Editing a nanobody against a ChrR-like cupin domain

The surface covered by the binder combined beta strands, neighbouring loops and a short helical stretch near the end of the target's chain. The target was a ChrR-like cupin domain-containing protein from a Planctomycetota bacterium, and the binder was a 122-residue nanobody. All structures and binding outcomes here were computed, and none was measured.

Target sequence: MDLPDVDWKTTSWPGVRLAFLADRDDGSACVLIDMAPGVSYPEHRHRGVEEVLVVRGSYSDDGGEHLAGSFQRNEADTSHHPVAGPDGALLLAWSDQGIEVLEDSAPTADSVAGAADGE

Starting nanobody: QVQLAESGGGLVQAGGSLRLSCAASGRDLNLPFMGWFRQAPGKERDFVAGIEIKPIVIYYADSVKGRFTITRDNYKNTLYLQMDSLKPEDTAVYYCKGINYNDETGEVEEVWGQGTLVTVSS

Residues are numbered sequentially along each chain, without an antibody numbering scheme. In the starting model, the binder's CDR2 loop lay against target Trp13, Leu18 and Phe20 and formed backbone hydrogen bonds with the strand running from target Ile99 to Val101. CDR1 and CDR3 reached the target helix that carries Ala109, Val112 and Ala113. Each candidate was made from the best design so far, and its edits were carried forward only if it improved on that design.

The first candidate combined p.Pro55Phe in CDR2 with p.Tyr101Trp in CDR3. Pro55 had rested on target Leu18 and Phe20, while Tyr101 had no steady partner. The variant showed improved predicted binding, and both edits were kept. Phe55 lay against target Gly27, where the absence of a side chain may leave room for a flat ring. Trp101 still made no steady contact, but neither edit was tested alone, so the credit could not be assigned.

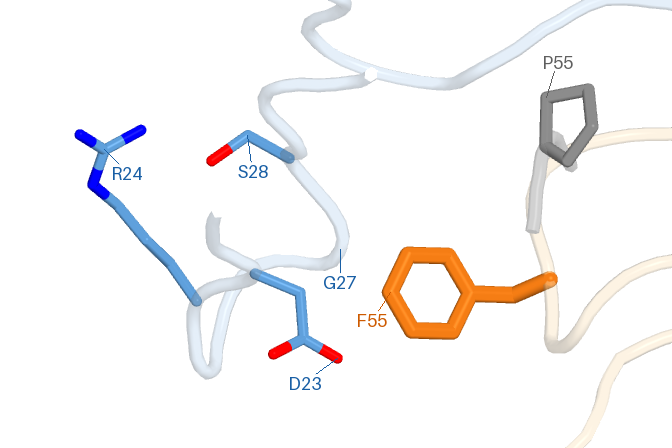
The p.Pro55Phe edit near target Asp23, Arg24, Gly27 and Ser28, with the old binder laid onto the new pose, the old side chain gray, the new one orange and target residues blue. Dashes in these pictures mark polar contacts in a single prediction; the text follows the consensus of the predictions, so the two can differ.

Next came p.Ile56Val with p.Tyr59His, both in CDR2. Ile56 had touched target Phe20 and shared a backbone hydrogen bond with target Ile99. Tyr59 now hydrogen-bonded to target Trp13 and leaned on target Val101 and Pro107. Introducing the pair greatly decreased predicted affinity, and the binder could not be placed reliably. Both replacements were smaller, so either might have left a gap.

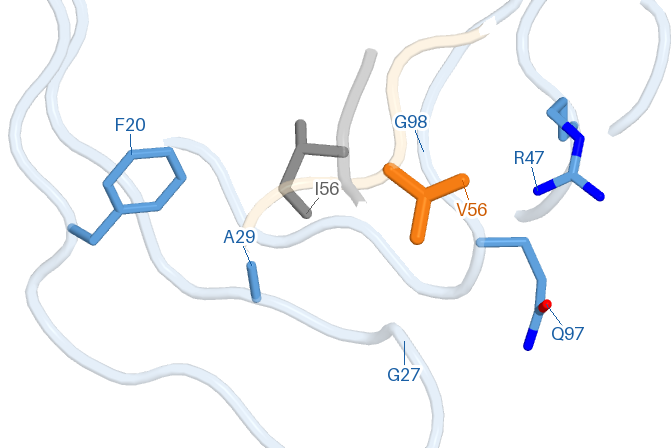
The p.Ile56Val edit near target Phe20, Gly27, Ala29 and Gly98.

Another candidate changed the same two residues, with p.Ile56Leu beside target Phe20 and p.Tyr59Ile beside target Trp13. In our computational screen, this pair was predicted to weaken binding severely, and no trustworthy complex emerged. Both positions remained hydrophobic, which suggested that shape or the tyrosine's hydrogen bond mattered too.

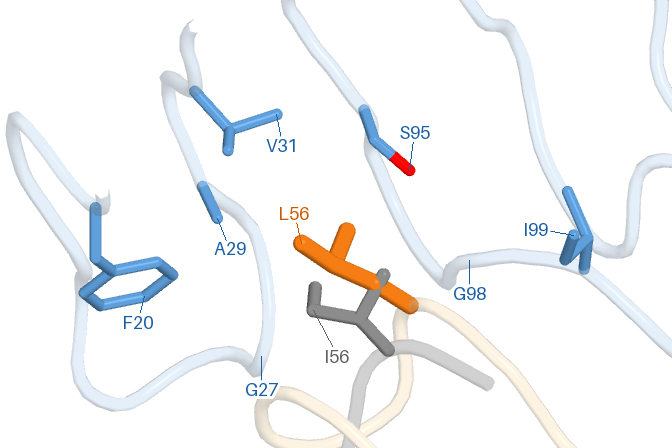
The p.Ile56Leu edit near target Phe20, Val31, Ser95 and Ile99.

In CDR3, p.Val108Ile was paired with p.Glu110Gly. Val108 had touched Ala113 and Glu110 had touched Ala109, both on the target helix. Judged against the best design so far, the pair conferred diminished predicted binding. The binder's position was too uncertain to read contacts from. Extra bulk at 108 or the flexibility of glycine at 110 could have been responsible.

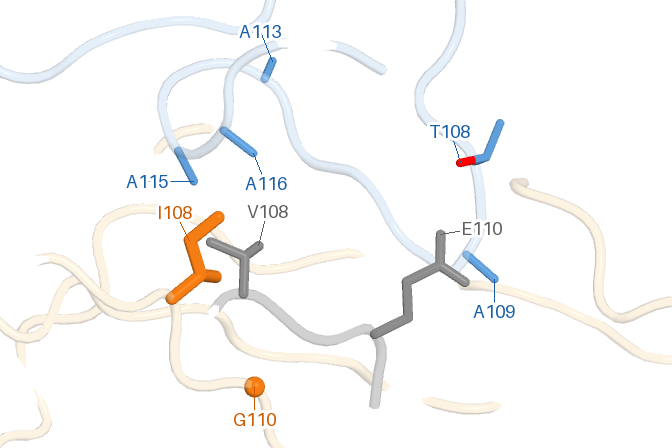
The p.Val108Ile and p.Glu110Gly edits near target Thr108, Ala109, Ala113 and Ala116.

The edit p.Pro32Leu changed a CDR1 residue that had no steady contact with the target. The variant showed essentially unchanged predicted binding and was not kept. Leu32 reached target Ala116, while binder Phe33 gained target Val112 and binder Phe55 gained target Ser95 and Gly98. Added contacts evidently did not guarantee a better design.

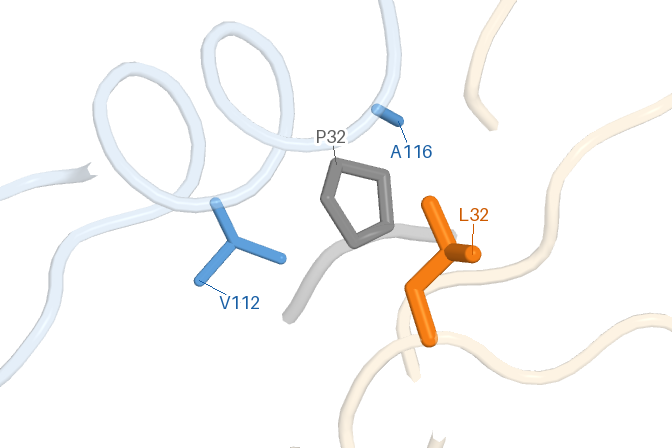
The p.Pro32Leu edit near target Val112 and Ala116.

Within CDR2, p.Phe55Leu was combined with p.Ile58Asn. Phe55 had covered target Gly27, and Ile58 had lain against target Arg47 while its backbone bonded to target Ile99 and Val101. Introducing these edits sharply decreased predicted affinity and left no dependable model of the complex. Asparagine favors a strand conformation less than isoleucine does and may have disturbed the backbone pairing, although the lost ring could also have contributed.

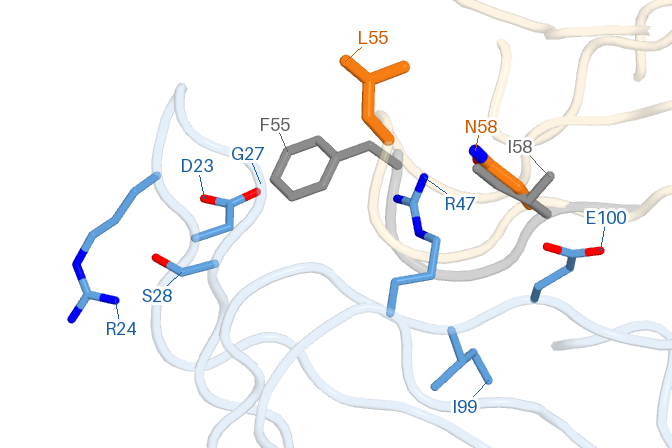
The p.Ile58Asn and p.Phe55Leu edits near target Asp23, Gly27, Arg47 and Ile99.

The single edit p.Ile56Lys replaced the isoleucine that touched target Phe20 and paired with the backbone of target Ile99. It was predicted to weaken binding. Lys56 preserved both interactions and added a salt bridge to target Asp23, so the contacts alone did not explain the loss. A flexible, charged chain may have filled this hydrophobic spot less well than a compact, branched one.

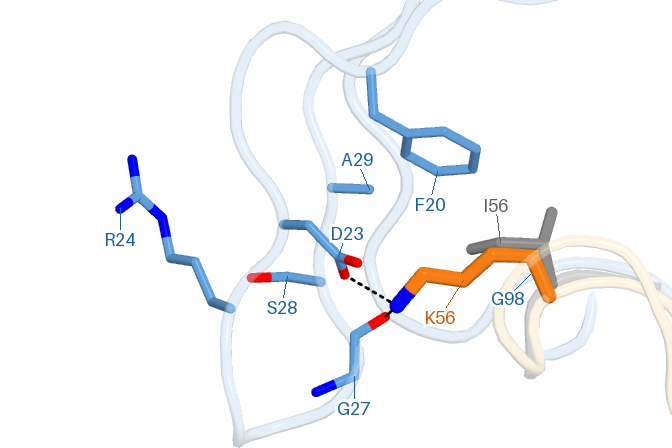
The p.Ile56Lys edit near target Phe20, Asp23 and Gly27.

The following candidate joined p.Ile56Lys to p.Val108Tyr, altering the residues that met target Phe20 and Ala113, respectively. Against the best design so far, it conferred greatly diminished predicted binding, with no reliable placement of the binder. Because the lysine alone had cost less, the tyrosine probably added to the damage, perhaps by fitting poorly against the helix.

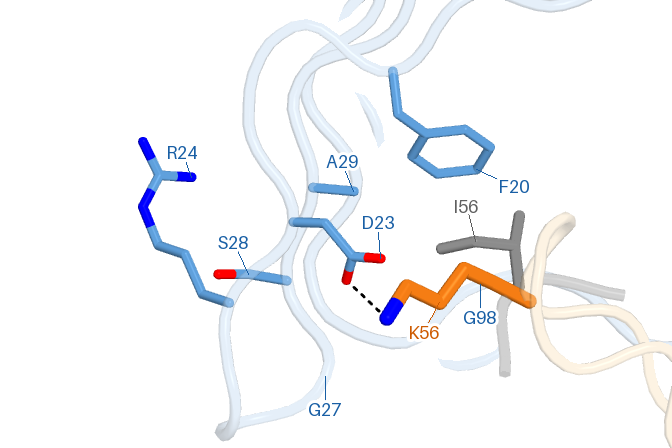
The p.Ile56Lys edit of this pair near target Phe20, Asp23 and Ala29.

With p.Ile56Phe, an aromatic ring replaced the isoleucine next to target Phe20. The variant showed much reduced predicted binding, and its binding mode could not be established. Together with the lysine result, this suggested that the site needed the particular shape of isoleucine, whose branching also suits a backbone paired with a strand.

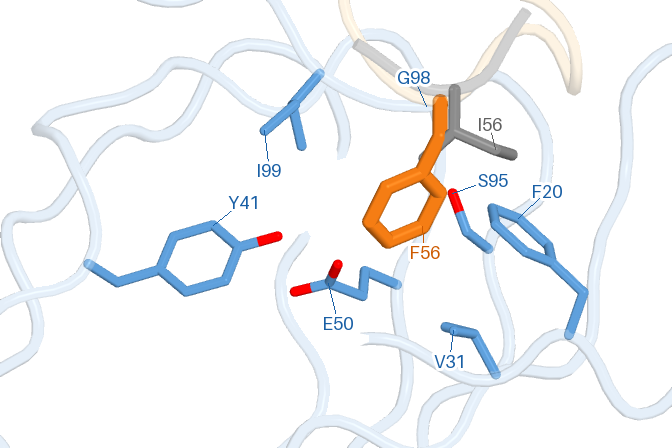
The p.Ile56Phe edit near target Phe20, Val31, Tyr41 and Ile99.

The edit p.Tyr59Leu changed only the tyrosine that bonded to target Trp13 and rested on target Val101 and Pro107. Introducing it decreased predicted affinity by a large margin, and the modelled complex was unreliable. Leucine offered neither a ring nor a hydroxyl, so either loss might have mattered.

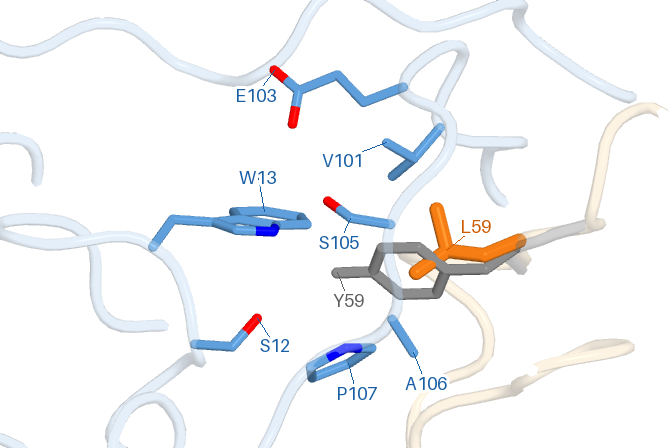
The p.Tyr59Leu edit near target Ser12, Trp13, Val101 and Pro107, with the variant laid onto the earlier design's pose.

A smaller change, p.Tyr59Phe, kept the ring that lay against target Val101 and Pro107 and removed only the hydroxyl. In our screen it was predicted to weaken binding drastically, again without a credible complex. This was a clean comparison, and it pointed to the hydroxyl's bond with target Trp13 as an important anchor.

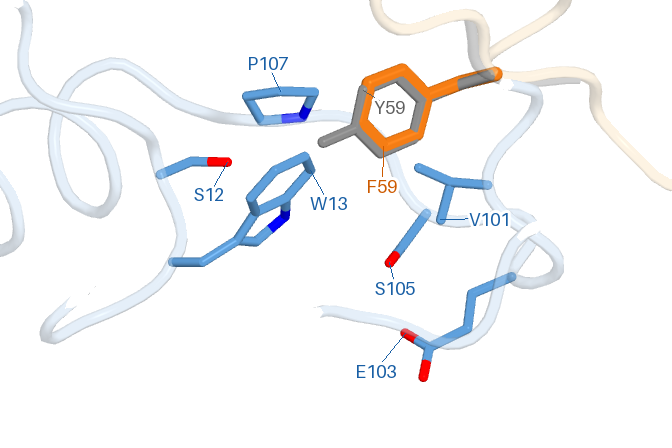
The p.Tyr59Phe edit near target Ser12, Trp13, Val101 and Pro107.

The pair p.Ile56Val and p.Tyr59Ser shortened the side chains that met target Phe20 and Trp13. Relative to the best design so far, it conferred far weaker predicted binding, and the binder found no well-defined position. Serine has a hydroxyl but probably could not reach as far as tyrosine. The accompanying valine prevented a firm conclusion.

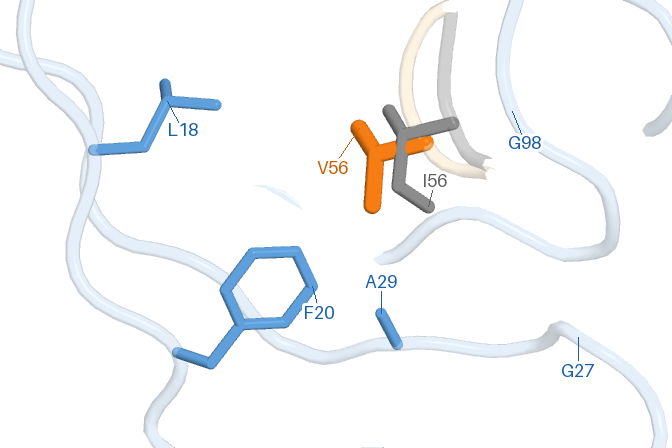
The p.Ile56Val edit of this pair near target Leu18, Phe20 and Ala29.

In CDR1, p.Phe33Tyr added a hydroxyl to a ring that sat on target Pro107. The variant showed about the same predicted binding and was not kept. Tyr33 retained the proline contact, and binder Asp103 came to touch target Lys9. Either ring seemed to serve here, since the new hydroxyl found no partner on the target.

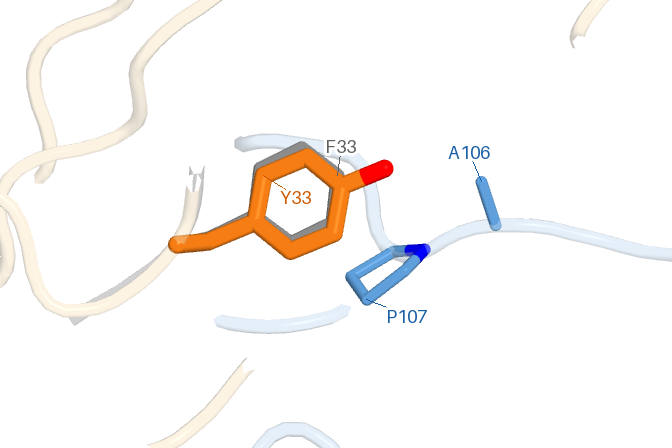
The p.Phe33Tyr edit near target Ala106 and Pro107.

Another candidate combined p.Phe55Leu with p.Val108Phe, at residues that had touched target Gly27 and Ala113, respectively. Introducing them decreased predicted affinity. Leu55 contacted target Phe20 instead of Gly27, Phe108 stayed on target Ala113, and binder Lys54 gained a contact with target Asp23. The shift at 55 suggested that CDR2 had settled differently, but the two effects could not be separated.

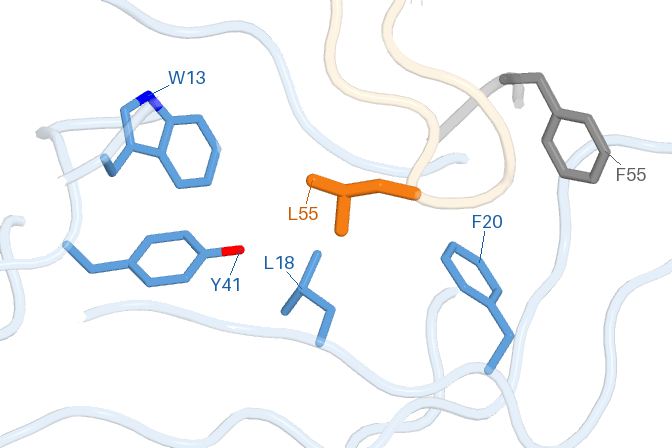
The p.Phe55Leu edit near target Trp13, Leu18, Phe20 and Tyr41, with the old binder laid onto the new pose.

The edit p.Val57Tyr enlarged a CDR2 residue that had touched target Trp13 and Ile99. It was predicted to strengthen binding and was carried forward. Tyr57 kept those neighbours, reached target Thr11, Leu18, Tyr41 and Val101, and hydrogen-bonded to Tyr41. Elsewhere, binder Phe33, Ile56 and Trp101 gained contacts with target Ala106, Leu18 and Thr11, respectively. Valine had apparently left a largely hydrophobic pocket underfilled, and the ring occupied it more fully.

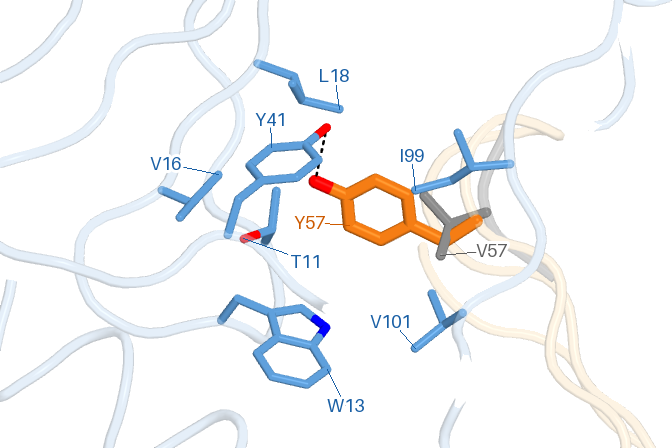
The p.Val57Tyr edit among target Thr11, Trp13, Leu18, Tyr41, Ile99 and Val101.

On that new background, p.Ile53Leu was paired with p.Tyr57Phe. Ile53, also in CDR2, had rested on target Leu18 and Phe20, while Tyr57 had filled the pocket and bonded to target Tyr41. Judged against the best design so far, the pair conferred improved predicted binding, and both edits were kept. Leu53 added target Thr11 to its neighbours. Phe57 gave up the hydrogen bond and its contacts with target Trp13 and Leu18, but reached target Pro42. Binder Phe33, Phe47 and Ile56 also lost contacts, with target Ala106, Ser105 and Leu18, respectively. Neither edit could be credited alone, but the hydroxyl at 57 appeared dispensable in this setting.

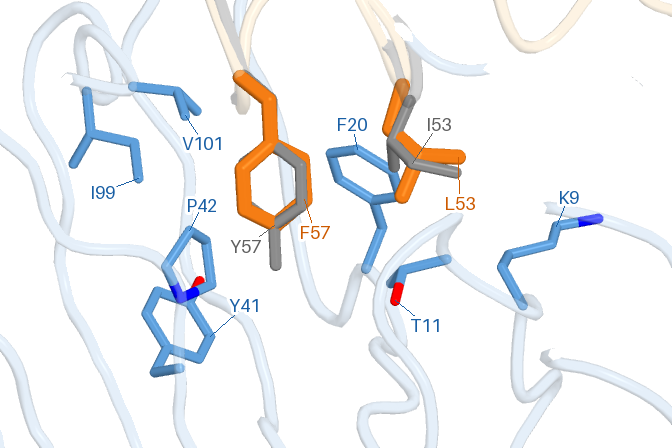
The p.Tyr57Phe and p.Ile53Leu edits near target Thr11, Phe20, Tyr41, Pro42 and Ile99.

The edit p.Val108Pro changed the CDR3 valine that by now touched target Ala109, Val112 and Ala113. The variant showed reduced predicted binding. Pro108 kept the same partners, but binder Trp101 lost its contact and backbone-directed hydrogen bond with target Thr10, and binder Leu53 lost target Thr11. Proline's constrained backbone may have reshaped CDR3, so that the cost appeared away from the edit.

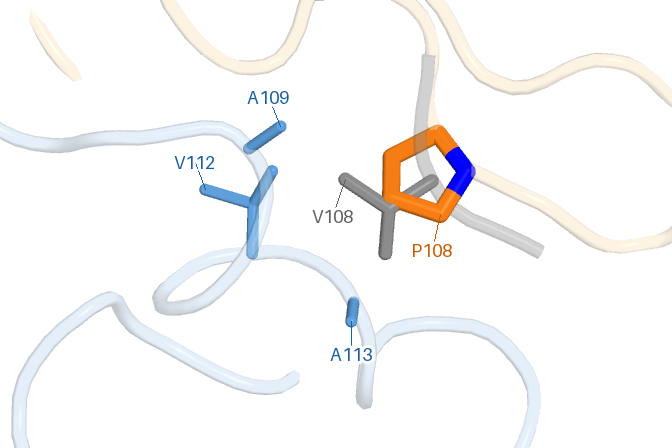
The p.Val108Pro edit near target Ala109, Val112 and Ala113.

The edit p.Tyr59Trp replaced a tyrosine that now hydrogen-bonded to both Ser12 and Trp13 of the target and lay against its Val101 and Pro107. Introducing it decreased predicted affinity. Trp59 touched target Trp13, Val101, Ala106 and Pro107 and bonded to the backbone of target Ser105, while binder Phe33, Lys54 and Phe57 gained contacts too. Both of the tyrosine's hydrogen bonds were gone, however, and the extra contacts apparently did not make up for them.

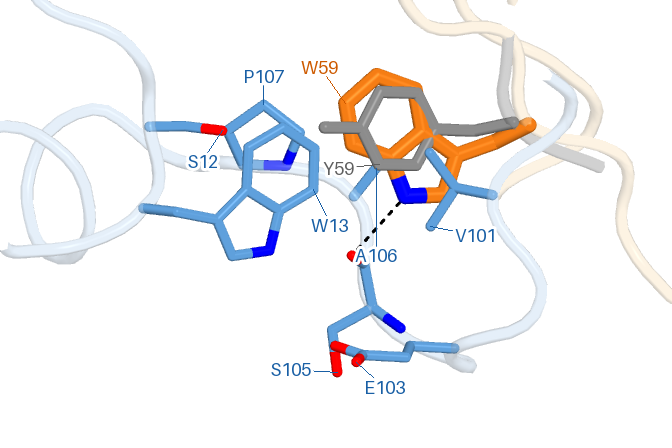
The p.Tyr59Trp edit near target Ser12, Trp13, Ser105 and Pro107.

The best design overall differed from the start by p.Ile53Leu, p.Pro55Phe, p.Val57Phe (reached by way of tyrosine) and p.Tyr101Trp. It was predicted to bind far better than the starting nanobody, and its interface was modelled with confidence.

Final nanobody: QVQLAESGGGLVQAGGSLRLSCAASGRDLNLPFMGWFRQAPGKERDFVAGIELKFIFIYYADSVKGRFTITRDNYKNTLYLQMDSLKPEDTAVYYCKGINWNDETGEVEEVWGQGTLVTVSS

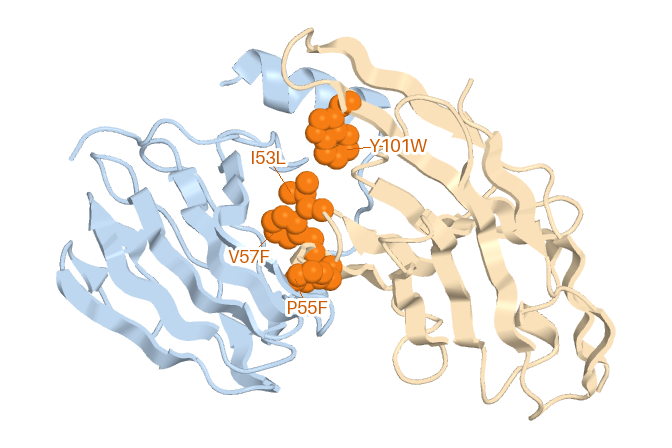
The whole final complex, with the target pale blue, the binder pale orange and the side chains that differ from the start shown as orange spheres.

Taken together, the predictions favored a binder whose CDR2 carried the interface, with Ile56 and Ile58 pairing through their backbones with the target strand from Ile99 to Val101. They favored isoleucine at 56, an aromatic ring at 57 to fill the pocket by target Tyr41, and tyrosine at 59 to bond with target Ser12 and Trp13. Leu53 over target Leu18 and Phe20, Phe55 over target Gly27, and Trp101 by target Thr10 completed the favored arrangement, though each arrived with another edit. A small hydrophobic side chain at 108 suited the target helix, while positions 32 and 33 tolerated the changes tried. The predictions argued against lysine or phenylalanine at 56, removing or displacing the hydroxyl at 59, and proline at 108. Less certainly, they also argued against asparagine at 58, leucine at 55, larger residues at 108 and glycine at 110.